Researcher: The target is a PaaI family thioesterase from Planctomycetota: MTAESTPNNPPPQRDWAQNRFATLLHLPPLEMRDGGARMEFVVEEIHLRPGGVVHGGVFATVLDTVTGYVGYIVGPPNHEVLTMQLNVNMTSTAKLGDRLIATAKALHSGRRTAVVHGELRRDDGKLLATGSATLFYVKGEISS

The starting antibody Fv is: VH: EVQLVESGGGLVKPGGSLKLSCAASGFDFDLYNFSWVRQTPEKRLEWVAMIQDDGSTTYYPDSVKGRFTISRDNAKNTLYLQMSSLRSEDTAMYYCARIRRAYAFDYWGQGTLVTVSA VL: DIQMTQSPASQSASLGESVTITCLASQTVNNNIAWYQQKPGKSPQLLIYAAAFLKDGVPSRFSGSGSGTKFSFKISSLQAEDFVSYYCQQFYNNSLTFGGGTKLEIK

Modelled complex:
């Protein structure tokens, strides 16, 4: 009886709630626009460092998230993506209530690696940070 | 160049069987998941089977579950669809399609016609 | 299953114009939307995946956008070869369904 047994419909997609670090930081799901990934969020108290500006680690987390997702989407199927390097240049600060927009687009995607560029801007267009991610593909979990 | 070429379609009576084949070339076949997708005479597109890159897991919609079996031979770069207990509503153009990330079908064959008629 | 309502079913337009085709999902489908072009007598061909990513080699006059339940596909500066049929497709939560299609006709 096992030879004719078939599984369910196509495997379920993972949802945003499984990204527990992003959820801890109250980061919303990504949107797809302009051939890339986009995340828009409003700065909350949990994002602040002493002195009332956004912690640089939040900028790094947001940029890692958008660049990693783009690298995942453009990469080969049946592979996980791992960040091998993330370079973040922080050019301005942000404060409580600011609306921030992170975007990412792939610069290169090969069989084993990808290079993805990211930017973080305030909603008026002011650049707050740039990111450059080098990502590595490993054979592993397939999207479910 | 990625190529997918289907074969094995034809005319069959209700309750009959057919086995479709899809020959793949121009890429590393064993790196990809594959699907069969059909297009009805009314031009509606329907997914009918999916198989993972190593053949370990297969998936079907309820409309064909138990009647269709997708399989692959990675040594021959070939995808198969065994169809049985065919019904008139199975009449369609059957396409072999390669699955990319995000479950889009990035390459399709030319299709093979299956007609189920008394 | 998640229903995909594609509109319009047909659309007339002139060369050089822009058109927008819409797909509405009966529930959220995240960003797992693809758009296909199908010329008469040919198989479908992928244009856009993951809602907004162009497949390599697809001209930049094609674009996609949206999230959740509403997704748009736009062709800017229509060319003669663009007057064919288009389909959306979603995959989310064990459901893979296509829209009903849009036939684009030259005025």
């Amino acid at each position: 009886m096992t030879a004719e047994s078939t599984p369910n419909n196509p495997p379920p997609q993972r949802d945003w709630a499984q990204n527990r670090f992003a959820t801890l930081l109250h980061l919303p799901p990504l949107e797809m626009r302009d051939g890339g990934a986009r995340m828009e969020f409003v700065v909350e108290e949990i994002h602040l460092r002493p002195g009332g500006v956004v912690h640089g680690g939040v900028f790094a987390t947001v940029l890692d998230t958008v660049t990693g997702y783009v690298g995942y989407i453009v990469g080969p199927p049946n592979h996980e993506v791992l960040t091998m390097q993330l370079n973040v240049n922080m050019t301005s600060t942000a404060k409580l209530g600011d609306r921030l927009i992170a975007t990412a687009k792939a610069l290169h995607s090969g069989r084993r690696t990808a290079v993805v560029h990211g930017e973080l801007r305030r909603d008026d267009g002011k650049l707050l940070a740039t990111g450059s991610a080098t990502l590595f593909y490993v054979k592993g979990e397939i999207s479910s | 160049e990625v190529q997918l070429v289907e074969s094995g379609g034809g005319l069959v009576k209700p309750g009959g069987s057919l086995k479709l084949s899809c020959a793949a070339s121009g890429f590393d076949f064993d790196l990809y998941n594959f699907s069969w997708v059909r297009q009805t005479p009314e031009k509606r597109l329907e997914w009918v089977a999916m198989i993972q890159d190593d053949g370990s897991t297969t998936y079907y919609p309820d409309s064909v579950k138990g009647r269709f079996t997708i399989s692959r031979d990675n040594a021959k770069n070939t995808l198969y669809l065994q169809m049985s207990s065919l019904r008139s509503e199975d009449t369609a153009m059957y396409y072999c399609a390669r699955i990319r990330r995000a479950y889009a079908f990035d390459y399709w064959g030319q299709g093979t016609l299956v007609t189920v008629s008394a | 299953d998640i229903q995909m309502t594609q509109s319009p079913a047909s659309q007339s337009a002139s060369l050089g114009e822009s058109v927008t085709i819409t797909c509405l999902a009966s529930q959220t489908v995240n960003n797992n939307i693809a758009w296909y072009q199908q010329k008469p007598g040919k198989s479908p061909q992928l244009l856009i995946y993951a809602a907004a990513f162009l497949k390599d080699g697809v001209p930049s006059r094609f674009s996609g956008s949206g999230s959740g339940t509403k997704f748009s596909f736009k062709i800017s500066s229509l060319q003669a070869e663009d007057f064919v049929s288009y389909y959306c497709q979603q995959f989310y939560n064990n459901s893979l369904t296509f829209g009903g299609g849009t036939k684009l006709e030259i005025k």

Modeller: All the structures and binding outcomes here are computational estimates, and none has been measured.

Researcher: With residues numbered sequentially along each chain, does VL F53V help or hurt?

Modeller: It hurts predicted binding. In CDR-L2, VL Phe53 lies against a largely nonpolar patch formed by target Met32, Gly35, Gly36, Val70, Ile73 and Val74. The valine design has no reliable pose, so its contacts are unknown, but such a short side chain probably cannot span the patch. The starting design remains the running best.

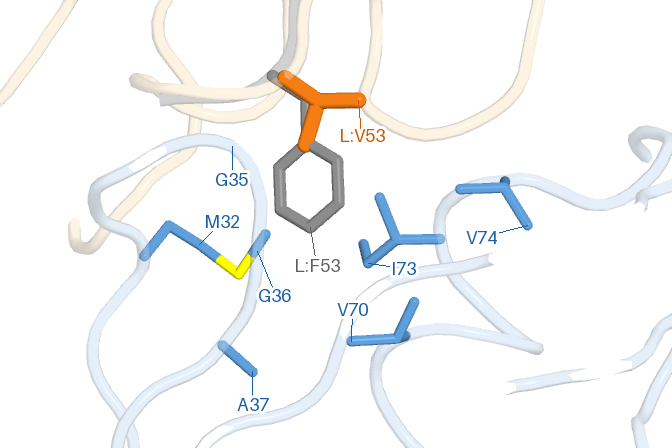
VL F53V is shown near target Met32, Gly35, Ile73 and Val74, with the old side chain gray, the new one orange and target residues blue. Here and below, any dashes link polar atoms that lie close in one sampled model; only those that persist from model to model count as bonds in the text.

Researcher: Characterise the effect of VH R100K with VL Y49N/F91Y on binding.

Modeller: Unfavourable: modelled binding suffers, and the mutations are dropped. VH Arg100 hydrogen-bonds to the backbone of target Ile73, whereas lysine only grazes that region. VL Tyr49 rests on the same isoleucine, but asparagine makes no lasting contact. VL Phe91 covers target Pro10, Pro11 and Gln13, while tyrosine just brushes Gln13. A new backbone hydrogen bond from VL Tyr92 to that glutamine apparently cannot compensate, though no single mutation can be blamed.

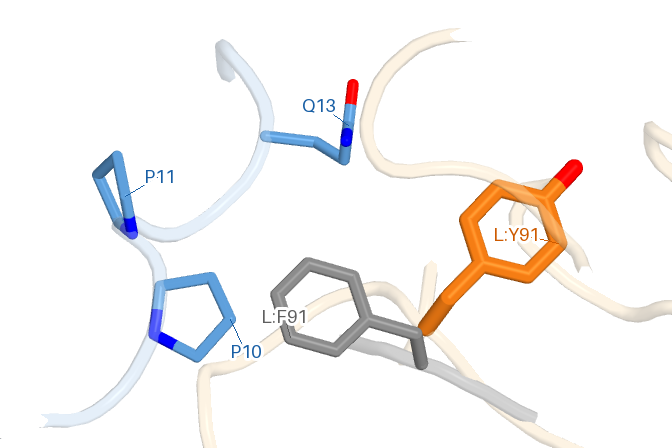
VL F91Y is shown with target Pro10, Pro11 and Gln13.

Researcher: What does VH Y103R do to affinity?

Modeller: It leaves predicted affinity about where it is. VH Tyr103, in CDR-H3, sits against target Pro11 and Gln13. Arginine contacts target Pro10 and Gln13 and hydrogen-bonds to the Pro11 backbone. Meanwhile, VH Trp47 leaves target Asn9 and Pro10, and VL Asn31 loses its bond to the target Leu30 backbone. Gains and losses may cancel, and the running best keeps tyrosine.

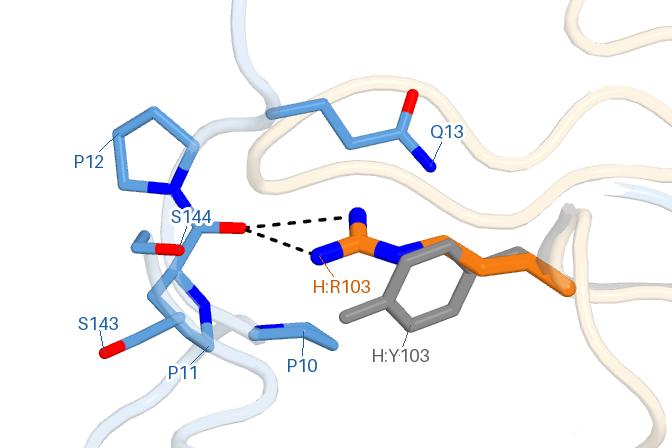
VH Y103R is shown beside target Pro10, Pro11, Pro12 and Gln13.

Researcher: Is VH Y32I/R101Y with VL F53W neutral as far as binding goes?

Modeller: No, it is predicted to be strongly detrimental, so the running best stands. VH Arg101, in CDR-H3, hydrogen-bonds to the backbones of target Tyr72, Pro76 and His79 and to the Tyr72 side chain. VH Tyr32 leans on target Pro77. This design cannot be placed with confidence. Tyrosine may fail to reproduce arginine's bonds, and tryptophan may crowd the VL Phe53 site, but the effects are not separated.

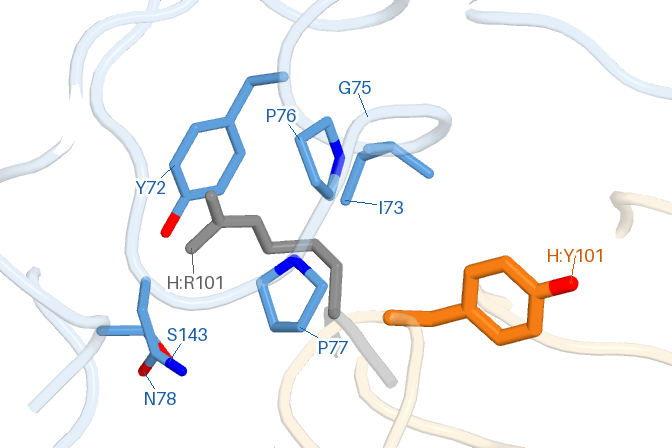
VH R101Y is laid onto the earlier design's pose, near target Tyr72, Ile73, Pro76 and Pro77.

Researcher: Will the target be bound less tightly after VH Y32A/R101V with VL F91Y?

Modeller: Yes, far less tightly by prediction, and nothing carries forward. Again no trustworthy pose emerges. Valine has no side-chain donor to replace the bonds of VH Arg101, alanine removes the VH ring beside target Pro77, and VL Tyr91 brings a hydroxyl to a site bordered by target prolines. Any of these could contribute.

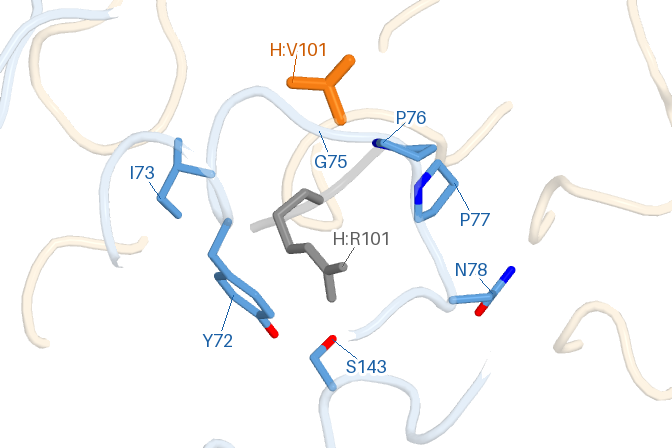
VH R101V is overlaid on the earlier design's pose, beside target Tyr72, Ile73, Pro76 and Pro77.

Researcher: Is the VL N30A design worth synthesizing if my goal is tighter binding?

Modeller: Probably not; computed binding looks unchanged. Neither asparagine nor alanine at this CDR-L1 position engages the target consistently. VH Trp47 and Met50 lose packing around target Pro10, at no evident cost. The running best retains asparagine.

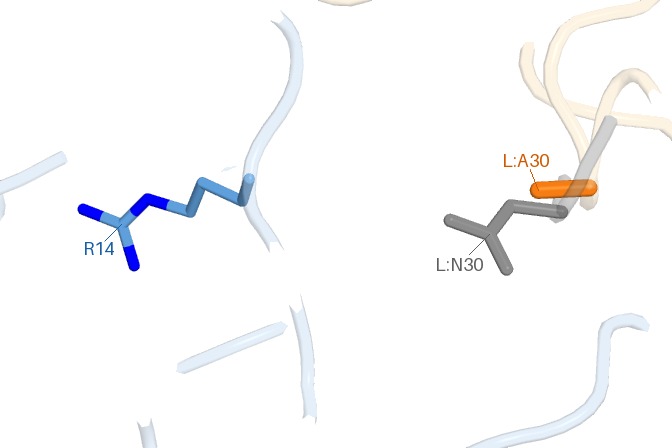
VL N30A is shown with target Arg14.

Researcher: Does VH L31I help or hurt?

Modeller: It helps predicted binding and gives a new running best. Both residues hydrogen-bond through their CDR-H1 backbone to target Asn78, but isoleucine also nestles against target His79. Branching closer to the backbone may suit that surface. The gain comes despite lost hydrogen bonds from VH Asp53 to target Asn78 and from VL Asn31 to target Leu30, and lost packing of VH Tyr103 against target Pro11.

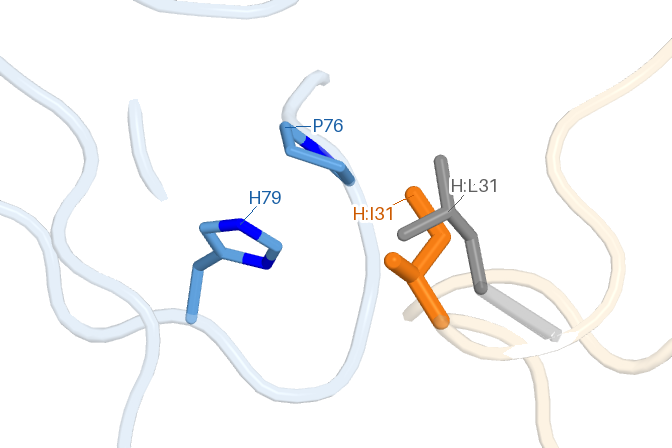
VH L31I is shown next to target Pro76 and His79.

Researcher: How would you characterise the effect of VH R101K with VL N31Y/A52S?

Modeller: Favourable: modelled binding improves, and all three join the running best. VH Lys101 gives up the bond to the target Tyr72 side chain, but keeps those to the Tyr72, Pro76 and His79 backbones and adds packing against Pro76 and Pro77. Like arginine, it offers a charged donor on a long stem, which suits backbone carbonyls.

VL Tyr31 keeps asparagine's contact with target Met32 and also reaches Ile73. VL Ser52 loses alanine's contact with target Met32, preserves the main-chain bond to Gly35, and adds hydroxyl bonds to the Asp34 and Gly35 backbones. The credit belongs to the combination.

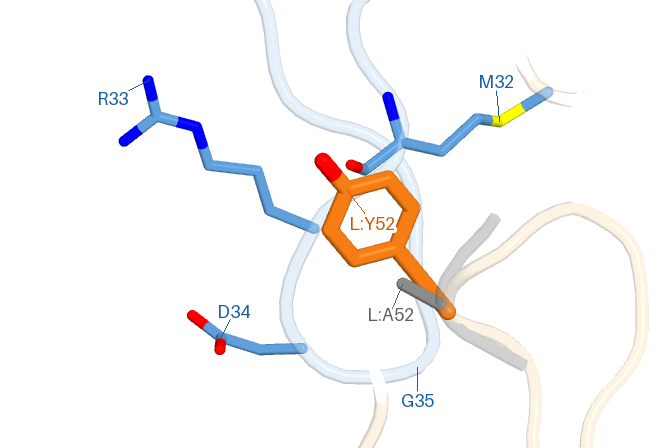
Researcher: Taking a step back, VH D53T with VL A52Y/L96M comes just before that combination, when the running best carries only VH L31I. What does it do to affinity?

Modeller: It sharply reduces predicted affinity and is not kept. VH Asp53 forms a salt bridge with target Lys139 and lies against Asn78, whereas uncharged threonine only skims Asn78. VL Leu96 contacts target Pro10, but methionine finds no stable partner. VL Tyr52 keeps alanine's contacts and adds a bond to the target Met32 backbone, yet the pose moves and VH Asn33 loses its bond to target Asn78. The missing charge and the added bulk are both plausible causes.

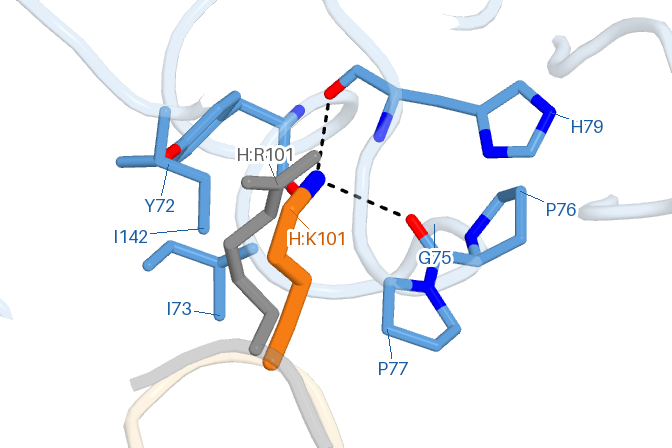
VH R101K is shown among target Tyr72, Ile73, Pro76, Pro77 and His79.

Researcher: On the running best with VH L31I/R101K and VL N31Y/A52S, is VL F53L a neutral change?

Modeller: Yes, roughly neutral in the predictions, so phenylalanine stays. Leucine holds target Met32 and Gly35 but gives up Gly36, Ile73 and Val74, and VL Ser52 loses its main-chain bond to target Gly35. The contacts do not explain why this costs so little. Leucine's longer reach may distinguish it from valine, although the surrounding binder residues also differ.

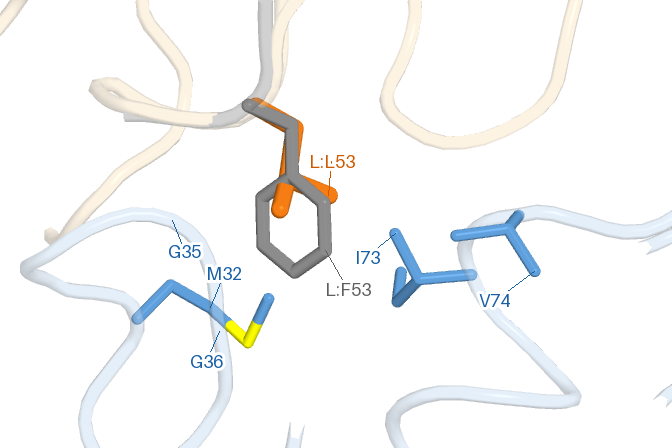
VL F53L is shown against target Met32, Gly35, Gly36, Ile73 and Val74.

Researcher: Will binding be less tight after VH Y32I with VL N32Y/F53R?

Modeller: Yes, it is expected to be much weaker, and the running best is unchanged. The mutations replace VH Tyr32 beside target Pro77, VL Asn32 beside target Gln13, and VL Phe53 on the nonpolar patch. There is no dependable pose to inspect. Burying arginine's charge in that patch could be costly, but either other mutation may matter too.

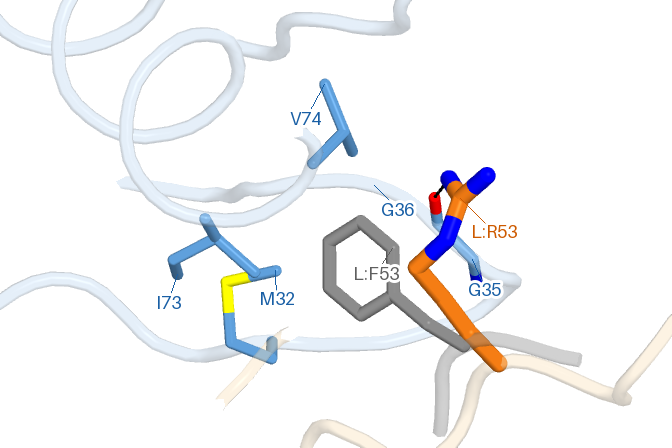
VL F53R is shown with target Met32, Gly35, Gly36, Ile73 and Val74.

Researcher: For tighter binding, is VH I99Q with VL N32D/Y92Q worth making?

Modeller: Yes, likely so: predicted binding improves, and this becomes the running best. VL Asn32 and Tyr92 simply rest against target Gln13, whereas aspartate and glutamine both hydrogen-bond to it. VH position 99 has only a glancing contact with target Pro77 either way, and VL Tyr31 trades target Ile73 for Glu31. Better polar pairing with the target Gln13 amide is a reasonable explanation, though no mutation is isolated.

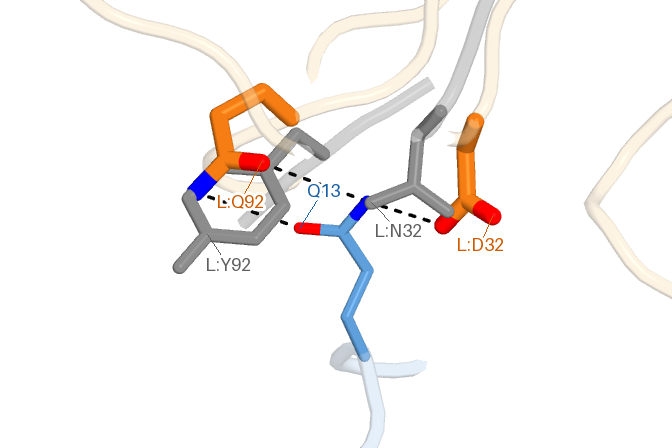
VL N32D/Y92Q is shown around target Gln13.

Researcher: Does VH T57W/K101V with VL A50K help or hurt?

Modeller: It hurts computed binding, so the running best stands. VH Trp57 extends threonine's contact with target Pro7 to Asn9, and VL Lys50 presses on target Met32 and Ile73, which alanine scarcely reaches. VH Val101 lies against target Ile73, Val74 and Gly75 but lacks lysine's hydrogen bonds. The pose shifts, and bonds to target Asn78, Ile73 and Gln13 disappear too. Extra packing seems a poor substitute for that polar network.

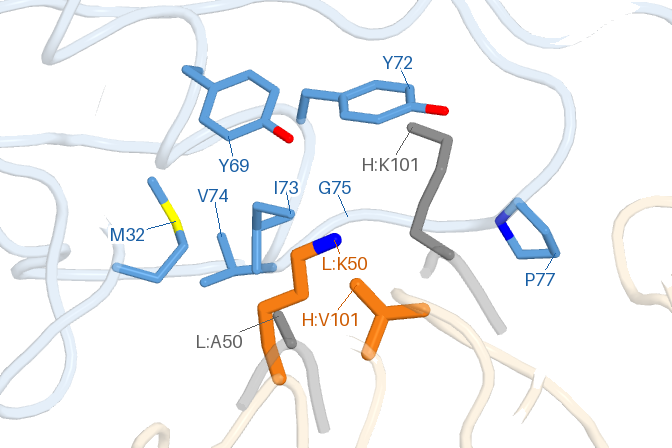
VH K101V and VL A50K are shown near target Met32, Tyr72, Ile73, Val74 and Gly75.

Researcher: Characterise the effect of VH T58R.

Modeller: Neutral: predicted binding is essentially unaltered, and threonine stays. This CDR-H2 residue just brushes target Pro7, and arginine adds only a faint contact with target Glu4, probably too peripheral for the opposite charges to matter.

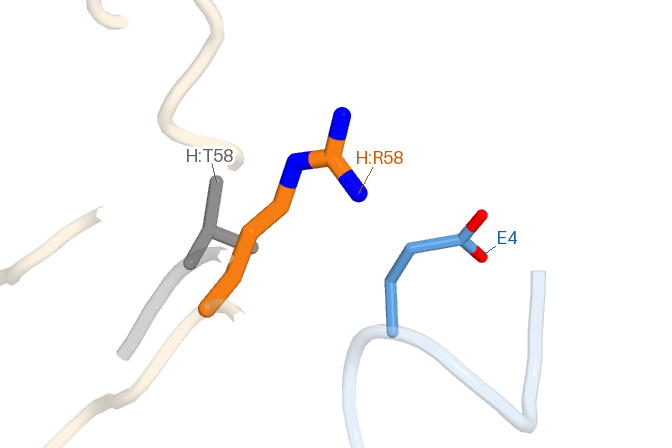
VH T58R is shown with target Glu4.

Researcher: Which design is best overall?

Modeller: The one carrying VH L31I/I99Q/R101K and VL N31Y/N32D/A52S/Y92Q. It is predicted to bind far better than the start, with a confidently modelled interface. Its sequence is: VH: EVQLVESGGGLVKPGGSLKLSCAASGFDFDIYNFSWVRQTPEKRLEWVAMIQDDGSTTYYPDSVKGRFTISRDNAKNTLYLQMSSLRSEDTAMYYCARQRKAYAFDYWGQGTLVTVSA VL: DIQMTQSPASQSASLGESVTITCLASQTVNYDIAWYQQKPGKSPQLLIYAASFLKDGVPSRFSGSGSGTKFSFKISSLQAEDFVSYYCQQFQNNSLTFGGGTKLEIK

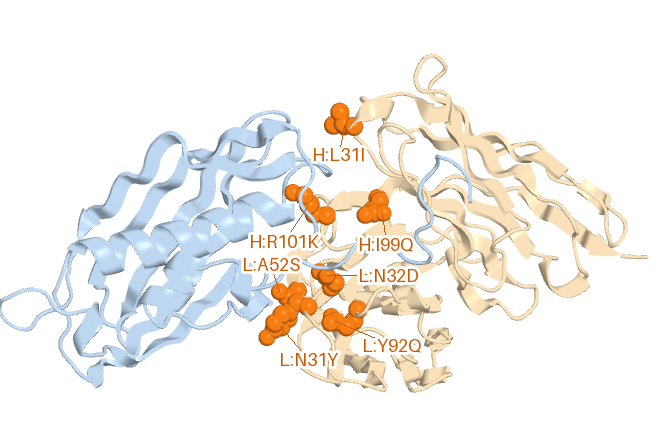
The whole final complex is shown with the target pale blue, the binder pale orange and side chains that differ from the start as orange spheres.

Researcher: What does this target want from a binder?

Modeller: The predictions favor a long, positively charged donor, lysine or arginine, at VH 101 for the backbones of target Tyr72, Pro76 and His79. Nearby, they favor VH Ile31 against target His79, the only gain traced to a single mutation. The best design also keeps VH Tyr32 on target Pro77, VH Arg100 bonded to target Ile73, and acidic VH Asp53 paired with target Lys139.

The patch around target Met32 and Ile73 suits phenylalanine or leucine at VL 53. Evidence from combinations supports aromatic VL Tyr31 and small, polar VL Ser52 beside it, and hydrogen-bonding VL Asp32 and Gln92 for target Gln13. The rings of VH Tyr59 and VL Phe91 cover the target's proline-rich stretch.

The predictions argue against valine at VL 53. Less certainly, because the mutations come in groups, they also disfavor tryptophan or arginine there, valine or tyrosine at VH 101, and removing the VH Tyr32 ring or the VH Asp53 charge.